The starting design is an antibody Fv directed at a bacterial protein containing a HicB-like antitoxin domain of a toxin-antitoxin system.

Target sequence: MAIILKERATALTAIVEPSDGKYVIVCPELDLAAEGDTLEAAFEDLIEMAIDYAEQYMEEYDRFSQSPNRAAHAPFIQAIHAMGSKEHVKTLFT

Starting design: VH: QVQLVQSGAEVKKPGASVKVSCKASGYTFTSHLMHWVRQAPGQGLEWVGWIHPEKDKAFYAQKFRGRVTMTRDTSISTAYMELSRLRSDDTAVYYCARNLRRTPPYFGSLGPWGRGTLVTVSS VL: QAVLTQPPSVSGAPGQRVTISCTGSSSNIGDSNEVHWYQQLPGTAPKLLIYEDNERPSGVPDRFSGSKSGTSASLAITGLQAEDEADYYCQSKKSGSRYVVFGGGTQLTVL

Structure prediction before any mutation:
Amino acid sequence: MAIILKERATALTAIVEPSDGKYVIVCPELDLAAEGDTLEAAFEDLIEMAIDYAEQYMEEYDRFSQSPNRAAHAPFIQAIHAMGSKEHVKTLFT
Amino acid sequence: QVQLVQSGAEVKKPGASVKVSCKASGYTFTSHLMHWVRQAPGQGLEWVGWIHPEKDKAFYAQKFRGRVTMTRDTSISTAYMELSRLRSDDTAVYYCARNLRRTPPYFGSLGPWGRGTLVTVSS
Amino acid sequence: QAVLTQPPSVSGAPGQRVTISCTGSSSNIGDSNEVHWYQQLPGTAPKLLIYEDNERPSGVPDRFSGSKSGTSASLAITGLQAEDEADYYCQSKKSGSRYVVFGGGTQLTVL
């Protein structure tokens, strides 16, 4: 089957760096950074940030989606908002 | 009306610790990060760190790691900053300042501010 | 010392326009991070003056405005008044982190 695609045009990245007995995790597409005592804790924190960020973005969508600072985030925000749950939002990350 | 009321001035000797409080009112205390910013006499603003009041998680500027602890008591809507092993160059006004937007994202602007707590460290 | 660079002082006469610059780098202002401005009147706490590059909180007159381009931001004050004599600080964030960064401050004198 010729593919698909790309249904992941809005895929997010999680970059992990160990730091002083903790894990720092960064999502460069949304400029989010989290940390935790374990990789799983850091990733859970990142996912919570992403969901809360998407909610705030959607409250002022017209302003943020046209802002030079944040316009590039809009497709990711829409994908996160559409997912509705942590479990589904995790699937956006590679 | 959002208000941040800070504890009174402190005079300390080098090597001691100080704990400054910031009582919040007029909003849901756990919905916004609380920042601590200090200002030495005649100097600029220096960010110390913030606390996430719901998660009880703090994040500190590198300069203060190992000497600062930020805590909170949600039952009385109060944030605390404790700085240990004080030195004379820790003399400053210490402000609490609420993150303007609710947590997250970290859109980083600060308001309102407390009136500050002068901490004097003299040897 | 300060991560963001501001002129140490600026001055202007009543009624004039002044600007205060805030210069960062590609790792903060230049990486699409917002810039915020604070006014600190003598003997008082800082007060949020401009947020998110160019937004004014309620109660801030429209003669205060902000802009951002590249690695720099600017605060403009038109119709300068005696009560505008204060210290002004810019603030942003370091990309990929939770670190807040401030400018060194600018003392505005109204002559």

Nothing here is measured in a laboratory: both the structures and the effects of the substitutions are computed predictions. Numbering is sequential along each chain. Binder residues are marked VH or VL, and unmarked residues belong to the target.

CDR-H3 lies against a largely helical part of the target. VH P104 rests on M49 and D52, VH Y106 on M49, and VH F107 on Y53, F64 and R70. VH R102 and VH T103 form backbone hydrogen bonds to Q56, while VH R101 pairs with E60 but lies near the like-charged R63. In CDR-H2, VH K55 forms salt bridges with D45 and E48, VH K57 also pairs with D45, and VH F59 leans on E35.

On the light chain, VL S32, VL E34, VL D53 and VL K68 gather around the target loop residue N69. VL E34 also pairs with R70, and VL E52 and VL E55 with R63. CDR-L3 follows a target strand, where VL K93 and VL G96 engage D31, and VL R98 lies along A33 and A34 and reaches D45.

## Mutant 1: VL S95Y and VL G96V

With VL S95Y and VL G96V, predicted affinity declines sharply from that of the running best, here the starting design. The tyrosine lies against V26 and D31, where serine only grazed D31. However, the backbone hydrogen bond from VL G96 to D31 disappears, along with the VL K93 salt bridge to D31 and the packing of VL R98 against A33. The bulkier pair probably unseats CDR-L3 from the strand, although neither substitution can be blamed individually. Both are dropped.

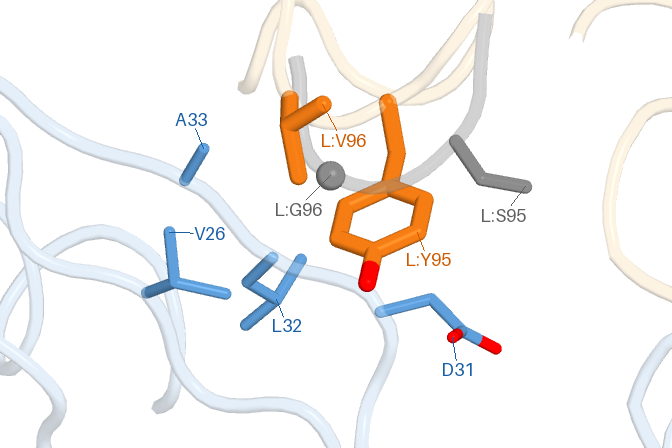
VL S95Y and VL G96V beside target V26, D31, L32 and A33, with old side chains in gray, new ones in orange and target residues in blue. Only one of the repeated predictions is pictured each time, with dashes for its possible hydrogen bonds; only those that persist from model to model count as bonds in the text.

## Mutant 2: VL S32D

The substitution VL S32D is predicted to destabilize binding. Aspartate at this CDR-L1 position sits against N69 as serine did, while elsewhere VH T103 loses its backbone hydrogen bond to Q56. A negative charge may be unwelcome among the acidic binder residues around N69, but the local contacts give no clear explanation. Serine stays.

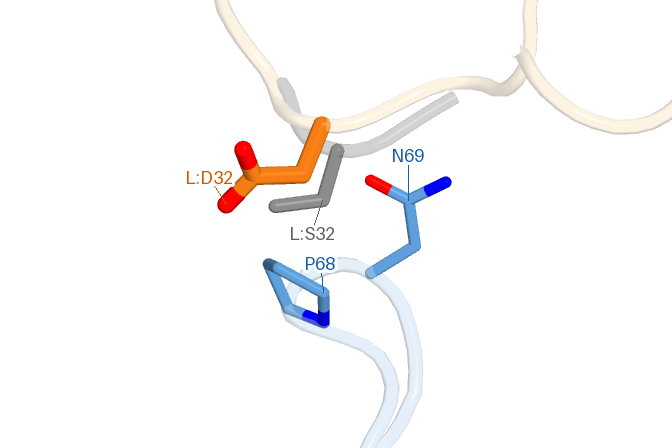
VL S32D beside target P68 and N69.

## Mutant 3: VL S32G

Following VL S32G, the target is expected to be bound less well than by the running best. Glycine exchanges serine's packing against N69 for a backbone hydrogen bond to the same residue. Removing the side chain may loosen the fit and make the loop more flexible, at a cost the new bond does not repay. The substitution is not kept.

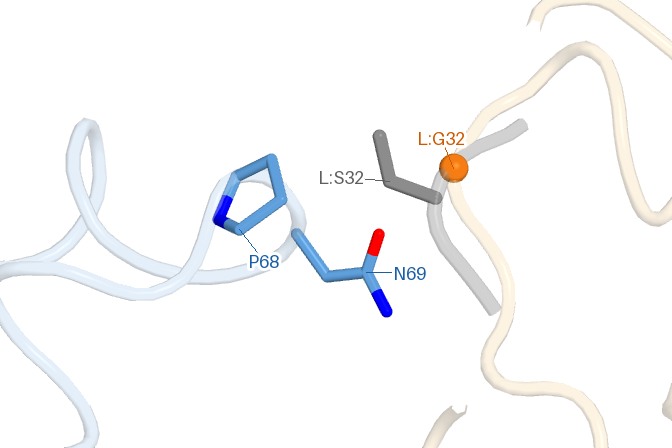
VL S32G with target P68 and N69.

## Mutant 4: VH P104N

Carrying VH P104N, the binder is predicted to bind much like the running best. Proline in CDR-H3 rests on the helical residues M49 and D52, whereas asparagine only brushes D52. VH T103 trades its backbone hydrogen bond to Q56 for a hydrogen bond to D52, and VH F107 gains contact with Q56. Farther away, VH R65 pairs with D20 and VL R98 leaves A34. The gains and losses appear to cancel, and the starting design remains the running best.

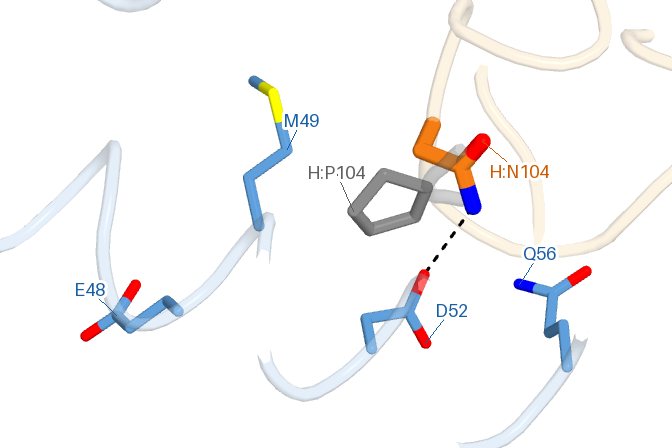
VH P104N near target E48, M49, D52 and Q56.

## Mutant 5: VH K57S and VH P105V

In the mutant combining VH K57S and VH P105V, modelled recognition of the target is poorer. Serine gives up the lysine's salt bridge to D45 and finds no lasting contact. Valine reaches Q56, where proline had no steady partner, and VL R98 loses its contact with A34. The missing charge pair is a plausible cause, but this mutant does not separate the substitutions. Neither is retained.

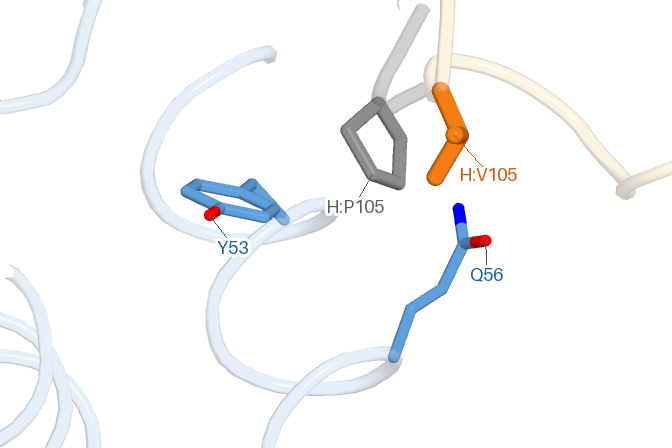
VH P105V beside target Y53 and Q56.

## Mutant 6: VH P104N and VL R98Q

Adding VH P104N and VL R98Q is predicted to make binding tighter. Glutamine in CDR-L3 preserves the arginine's packing against A33 and its hydrogen bond to that residue's backbone, but gives up A34 and the salt bridge to D45. The asparagine only skims M49 and D52. As in mutant 4, VH F107 gains Q56 and VH T103 loses its backbone bond to it.

Because VH P104N alone is neutral, the gain seems to come from VL R98Q or from the combination. A shorter, uncharged side chain may sit more easily along the strand, though the contacts, mostly losses, do not account for the improvement. Both substitutions enter the new running best.

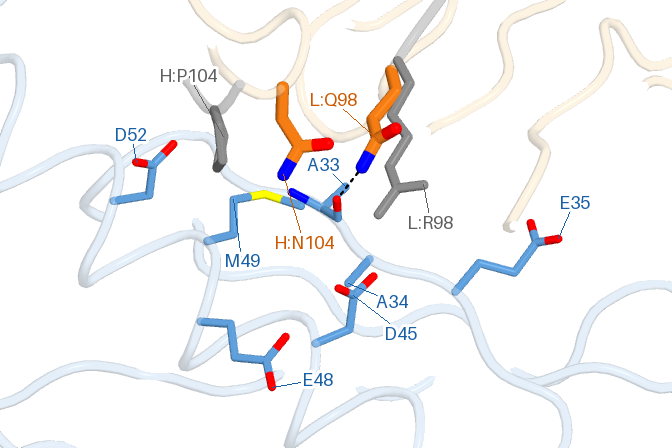
VL R98Q and VH P104N with target A33, A34, D45, M49 and D52.

## Mutant 7: VL N33Y

Computed affinity with VL N33Y falls below that of the running best. Asparagine in CDR-L1 makes only glancing contact with D31, and the much larger tyrosine merely grazes D31 and N69. Meanwhile, neighbouring VL S32 loses its packing against N69. The ring appears to disturb an existing contact without finding a surface of its own, and it is not kept.

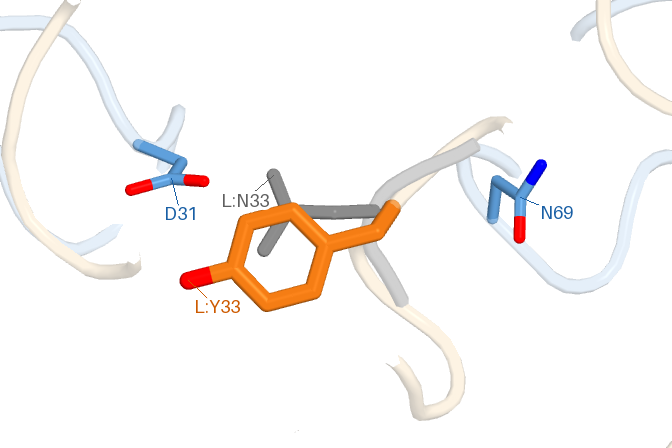
VL N33Y near target D31 and N69.

## Mutant 8: VH Y106F

The predicted effect of VH Y106F on binding is neutral. In the running best, this CDR-H3 tyrosine nestles against L32, M49 and Y53 and makes a backbone hydrogen bond to R70. Phenylalanine preserves all of this, and VH N104 gains a hydrogen bond to D52. This hydrophobic patch seems to use the ring and have little need of the hydroxyl. With no clear gain, tyrosine stays.

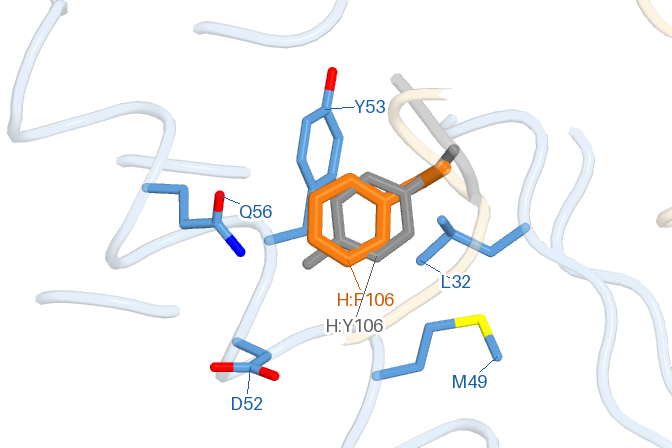
VH Y106F among target L32, M49, D52, Y53 and Q56.

## Mutant 9: VH T103M

After VH T103M, the target is expected to be bound about as well as by the running best. Threonine lightly touches D52 and Q56, methionine just reaches D52, and VH N104 picks up a hydrogen bond to Q56. The longer, nonpolar side chain apparently finds little to bury against on this polar face of the helix. It is not carried forward.

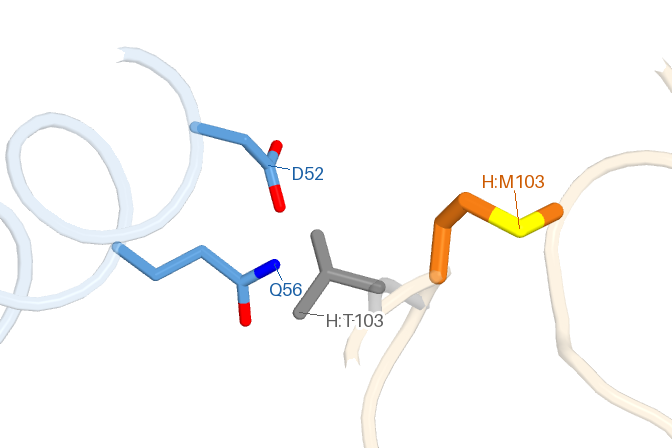
VH T103M beside target D52 and Q56.

## Mutant 10: VH F59L

With VH F59L, the binder is modelled to bind like the running best. The CDR-H2 phenylalanine lies against E35, which leucine hardly reaches. Elsewhere, VH R65 gains a salt bridge to D20 and VH Y106 loses its backbone hydrogen bond to R70. The ring's contact with the glutamate may contribute little, or its loss may be offset. The running best is unchanged.

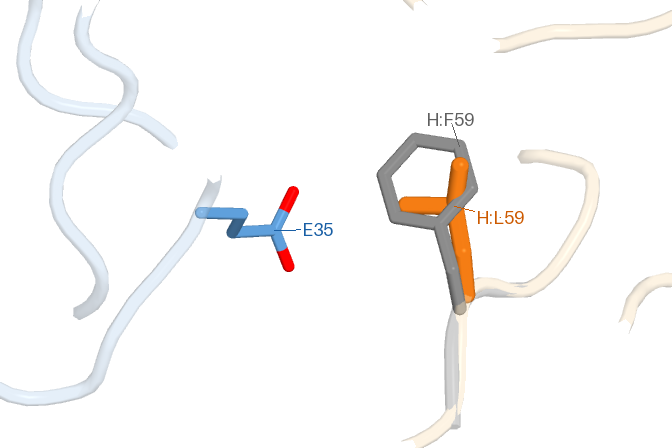
VH F59L next to target E35.

## Mutant 11: VH F107I and VL S32Y

In the mutant bearing VH F107I and VL S32Y, predicted recognition is poorer. Phenylalanine spans Y53, Q56, F64 and R70, whereas isoleucine holds only F64. In CDR-L1, tyrosine makes only marginal contact with N69, against which serine sat closely. New contacts from VH R101 to F64 and from VH Y106 to Q56 do not make up the difference. Losing the broad aromatic face, crowding the N69 loop, or both could be responsible. Neither substitution is kept.

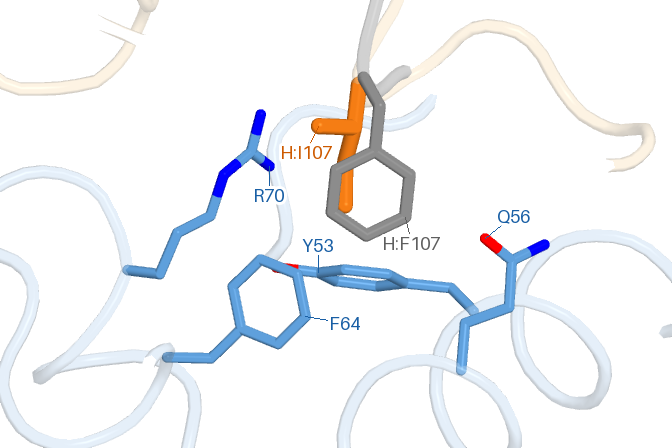
VH F107I among target Y53, Q56, F64 and R70.

## Mutant 12: VL G96N

Introducing VL G96N is expected to tighten binding. Asparagine keeps the backbone hydrogen bond that glycine made to D31 and adds packing against V26. The gain plausibly comes from covering more of the target's strand surface while CDR-L3 stays anchored. In mutant 1, by contrast, valine here together with VL S95Y loses that bond. VL G96N joins the running best.

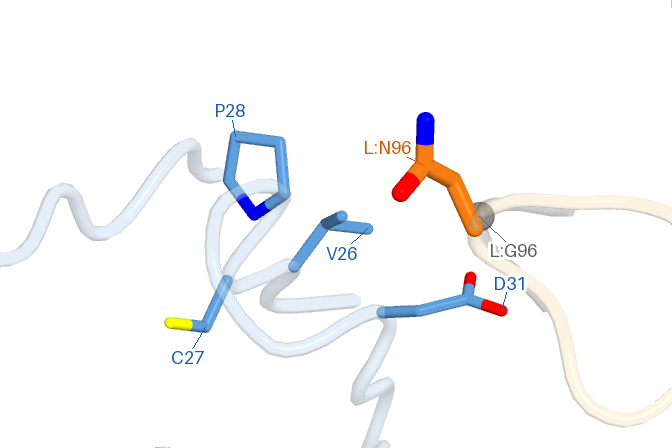
VL G96N beside target V26, C27, P28 and D31.

## Mutant 13: VH K57S

With VH K57S alone, predicted affinity declines from the running best. The lysine now donates a hydrogen bond to the backbone of E35 as well as pairing with D45, and serine makes no persistent contact. This isolates a substitution from mutant 5 and suggests that the acidic patch calls for a long, positively charged side chain. Lysine is retained.

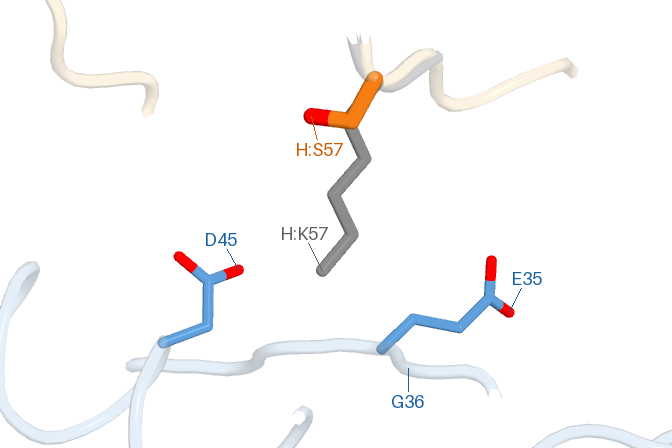
VH K57S near target E35, G36 and D45.

## Mutant 14: VL N33Q

The substitution VL N33Q is computed to stabilize binding. Glutamine forms a hydrogen bond to D31, which asparagine only brushed. Its extra methylene probably brings the same amide group within reach of the aspartate. Size alone seems insufficient, since the tyrosine of mutant 7 forms no such bond. VL N33Q is carried forward in the running best.

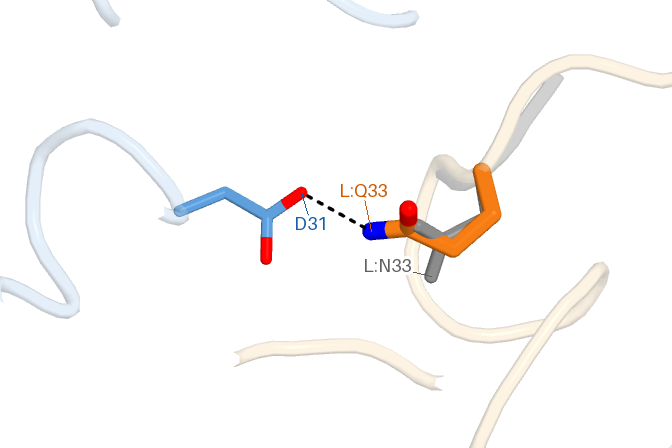
VL N33Q next to target D31.

## Mutant 15: VH T103S

Following VH T103S, the target is predicted to be bound about as well as by the running best. In this background, threonine forms a hydrogen bond to Q56, while serine only skims D52 and Q56. Together with the neutral methionine of mutant 9, this suggests that the side chain here contributes little. Threonine stays.

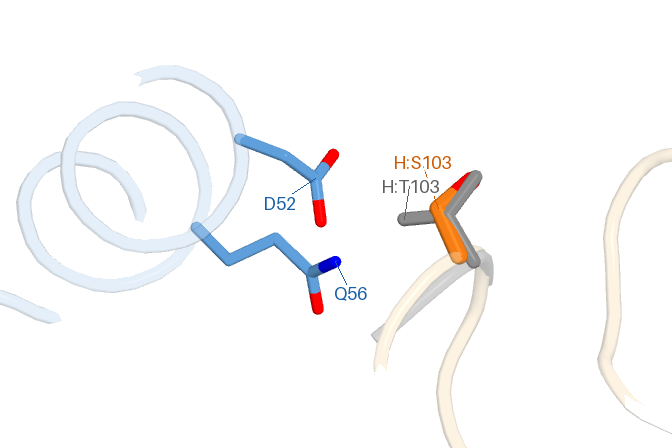
VH T103S with target D52 and Q56.

## Mutant 16: VH F59T and VL S32D

Carrying VH F59T and VL S32D, the binder is predicted to bind worse than the running best. Threonine retains little of the phenylalanine's contact with E35. Where serine rested on N69, the aspartate lies against D31, bringing negative charges together. A new salt bridge from VH R102 to target E55 does not compensate. Repulsion is a plausible cause, and VL S32D is also unfavorable alone in mutant 2, but a cost from VH F59T cannot be excluded. Both are dropped.

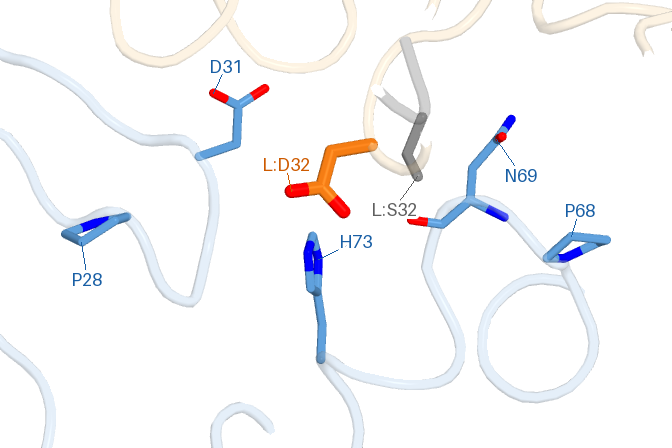
VL S32D among target P28, D31, P68, N69 and H73.

## The final design

The best design overall is mutant 14, which carries VH P104N, VL N33Q, VL G96N and VL R98Q. It is predicted to bind far better than the starting design, and its interface is modelled with confidence.

Final design: VH: QVQLVQSGAEVKKPGASVKVSCKASGYTFTSHLMHWVRQAPGQGLEWVGWIHPEKDKAFYAQKFRGRVTMTRDTSISTAYMELSRLRSDDTAVYYCARNLRRTNPYFGSLGPWGRGTLVTVSS VL: QAVLTQPPSVSGAPGQRVTISCTGSSSNIGDSQEVHWYQQLPGTAPKLLIYEDNERPSGVPDRFSGSKSGTSASLAITGLQAEDEADYYCQSKKSNSQYVVFGGGTQLTVL

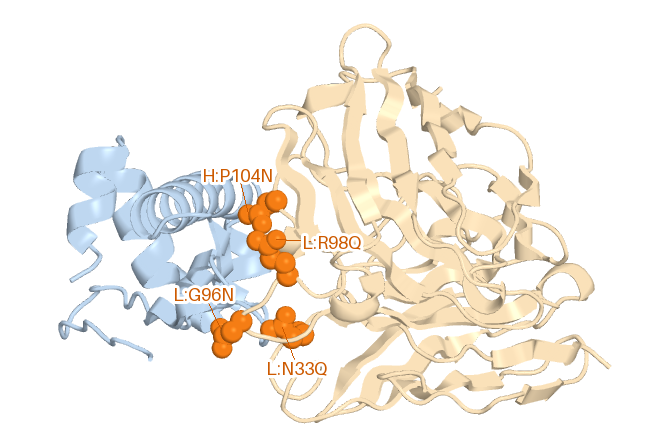
The whole final complex, with the target in pale blue, the binder in pale orange and the side chains that differ from the start as orange spheres.

## What the target wants from a binder

The predictions favor aromatic packing from CDR-H3, supported by complementary charges. VH Y106 covers L32 and M49, where phenylalanine serves equally well, and VH F107 spans Y53, Q56, F64 and R70. Basic residues meet the target's acids: VH K55 and VH K57 at D45, VH R101 at E60 and VL K93 at D31. In turn, VL E34, VL E52 and VL E55 meet R70 and R63. Of these charged residues, only VH K57 is tested directly.

Along the target's strands, the predictions favor uncharged amides. VL Q33 reaches D31, VL N96 rests on V26 and P28 while keeping its backbone bond to D31, and VL Q98, introduced together with VH P104N, holds the backbone of A33. Beside N69, the small polar VL S32 is preferred to both glycine and aspartate. VH T103 tolerates methionine or serine, and VH F59 tolerates leucine, without predicted gain.

The changes to avoid, by these predictions, are shortening VH K57 to serine, placing an acid at VL position 32 and placing a bulky ring at VL position 33. The pairs VH F107I with VL S32Y and VL S95Y with VL G96V are also disfavored, and the latter, which breaks the polar contacts from CDR-L3 to D31, brings the largest predicted loss.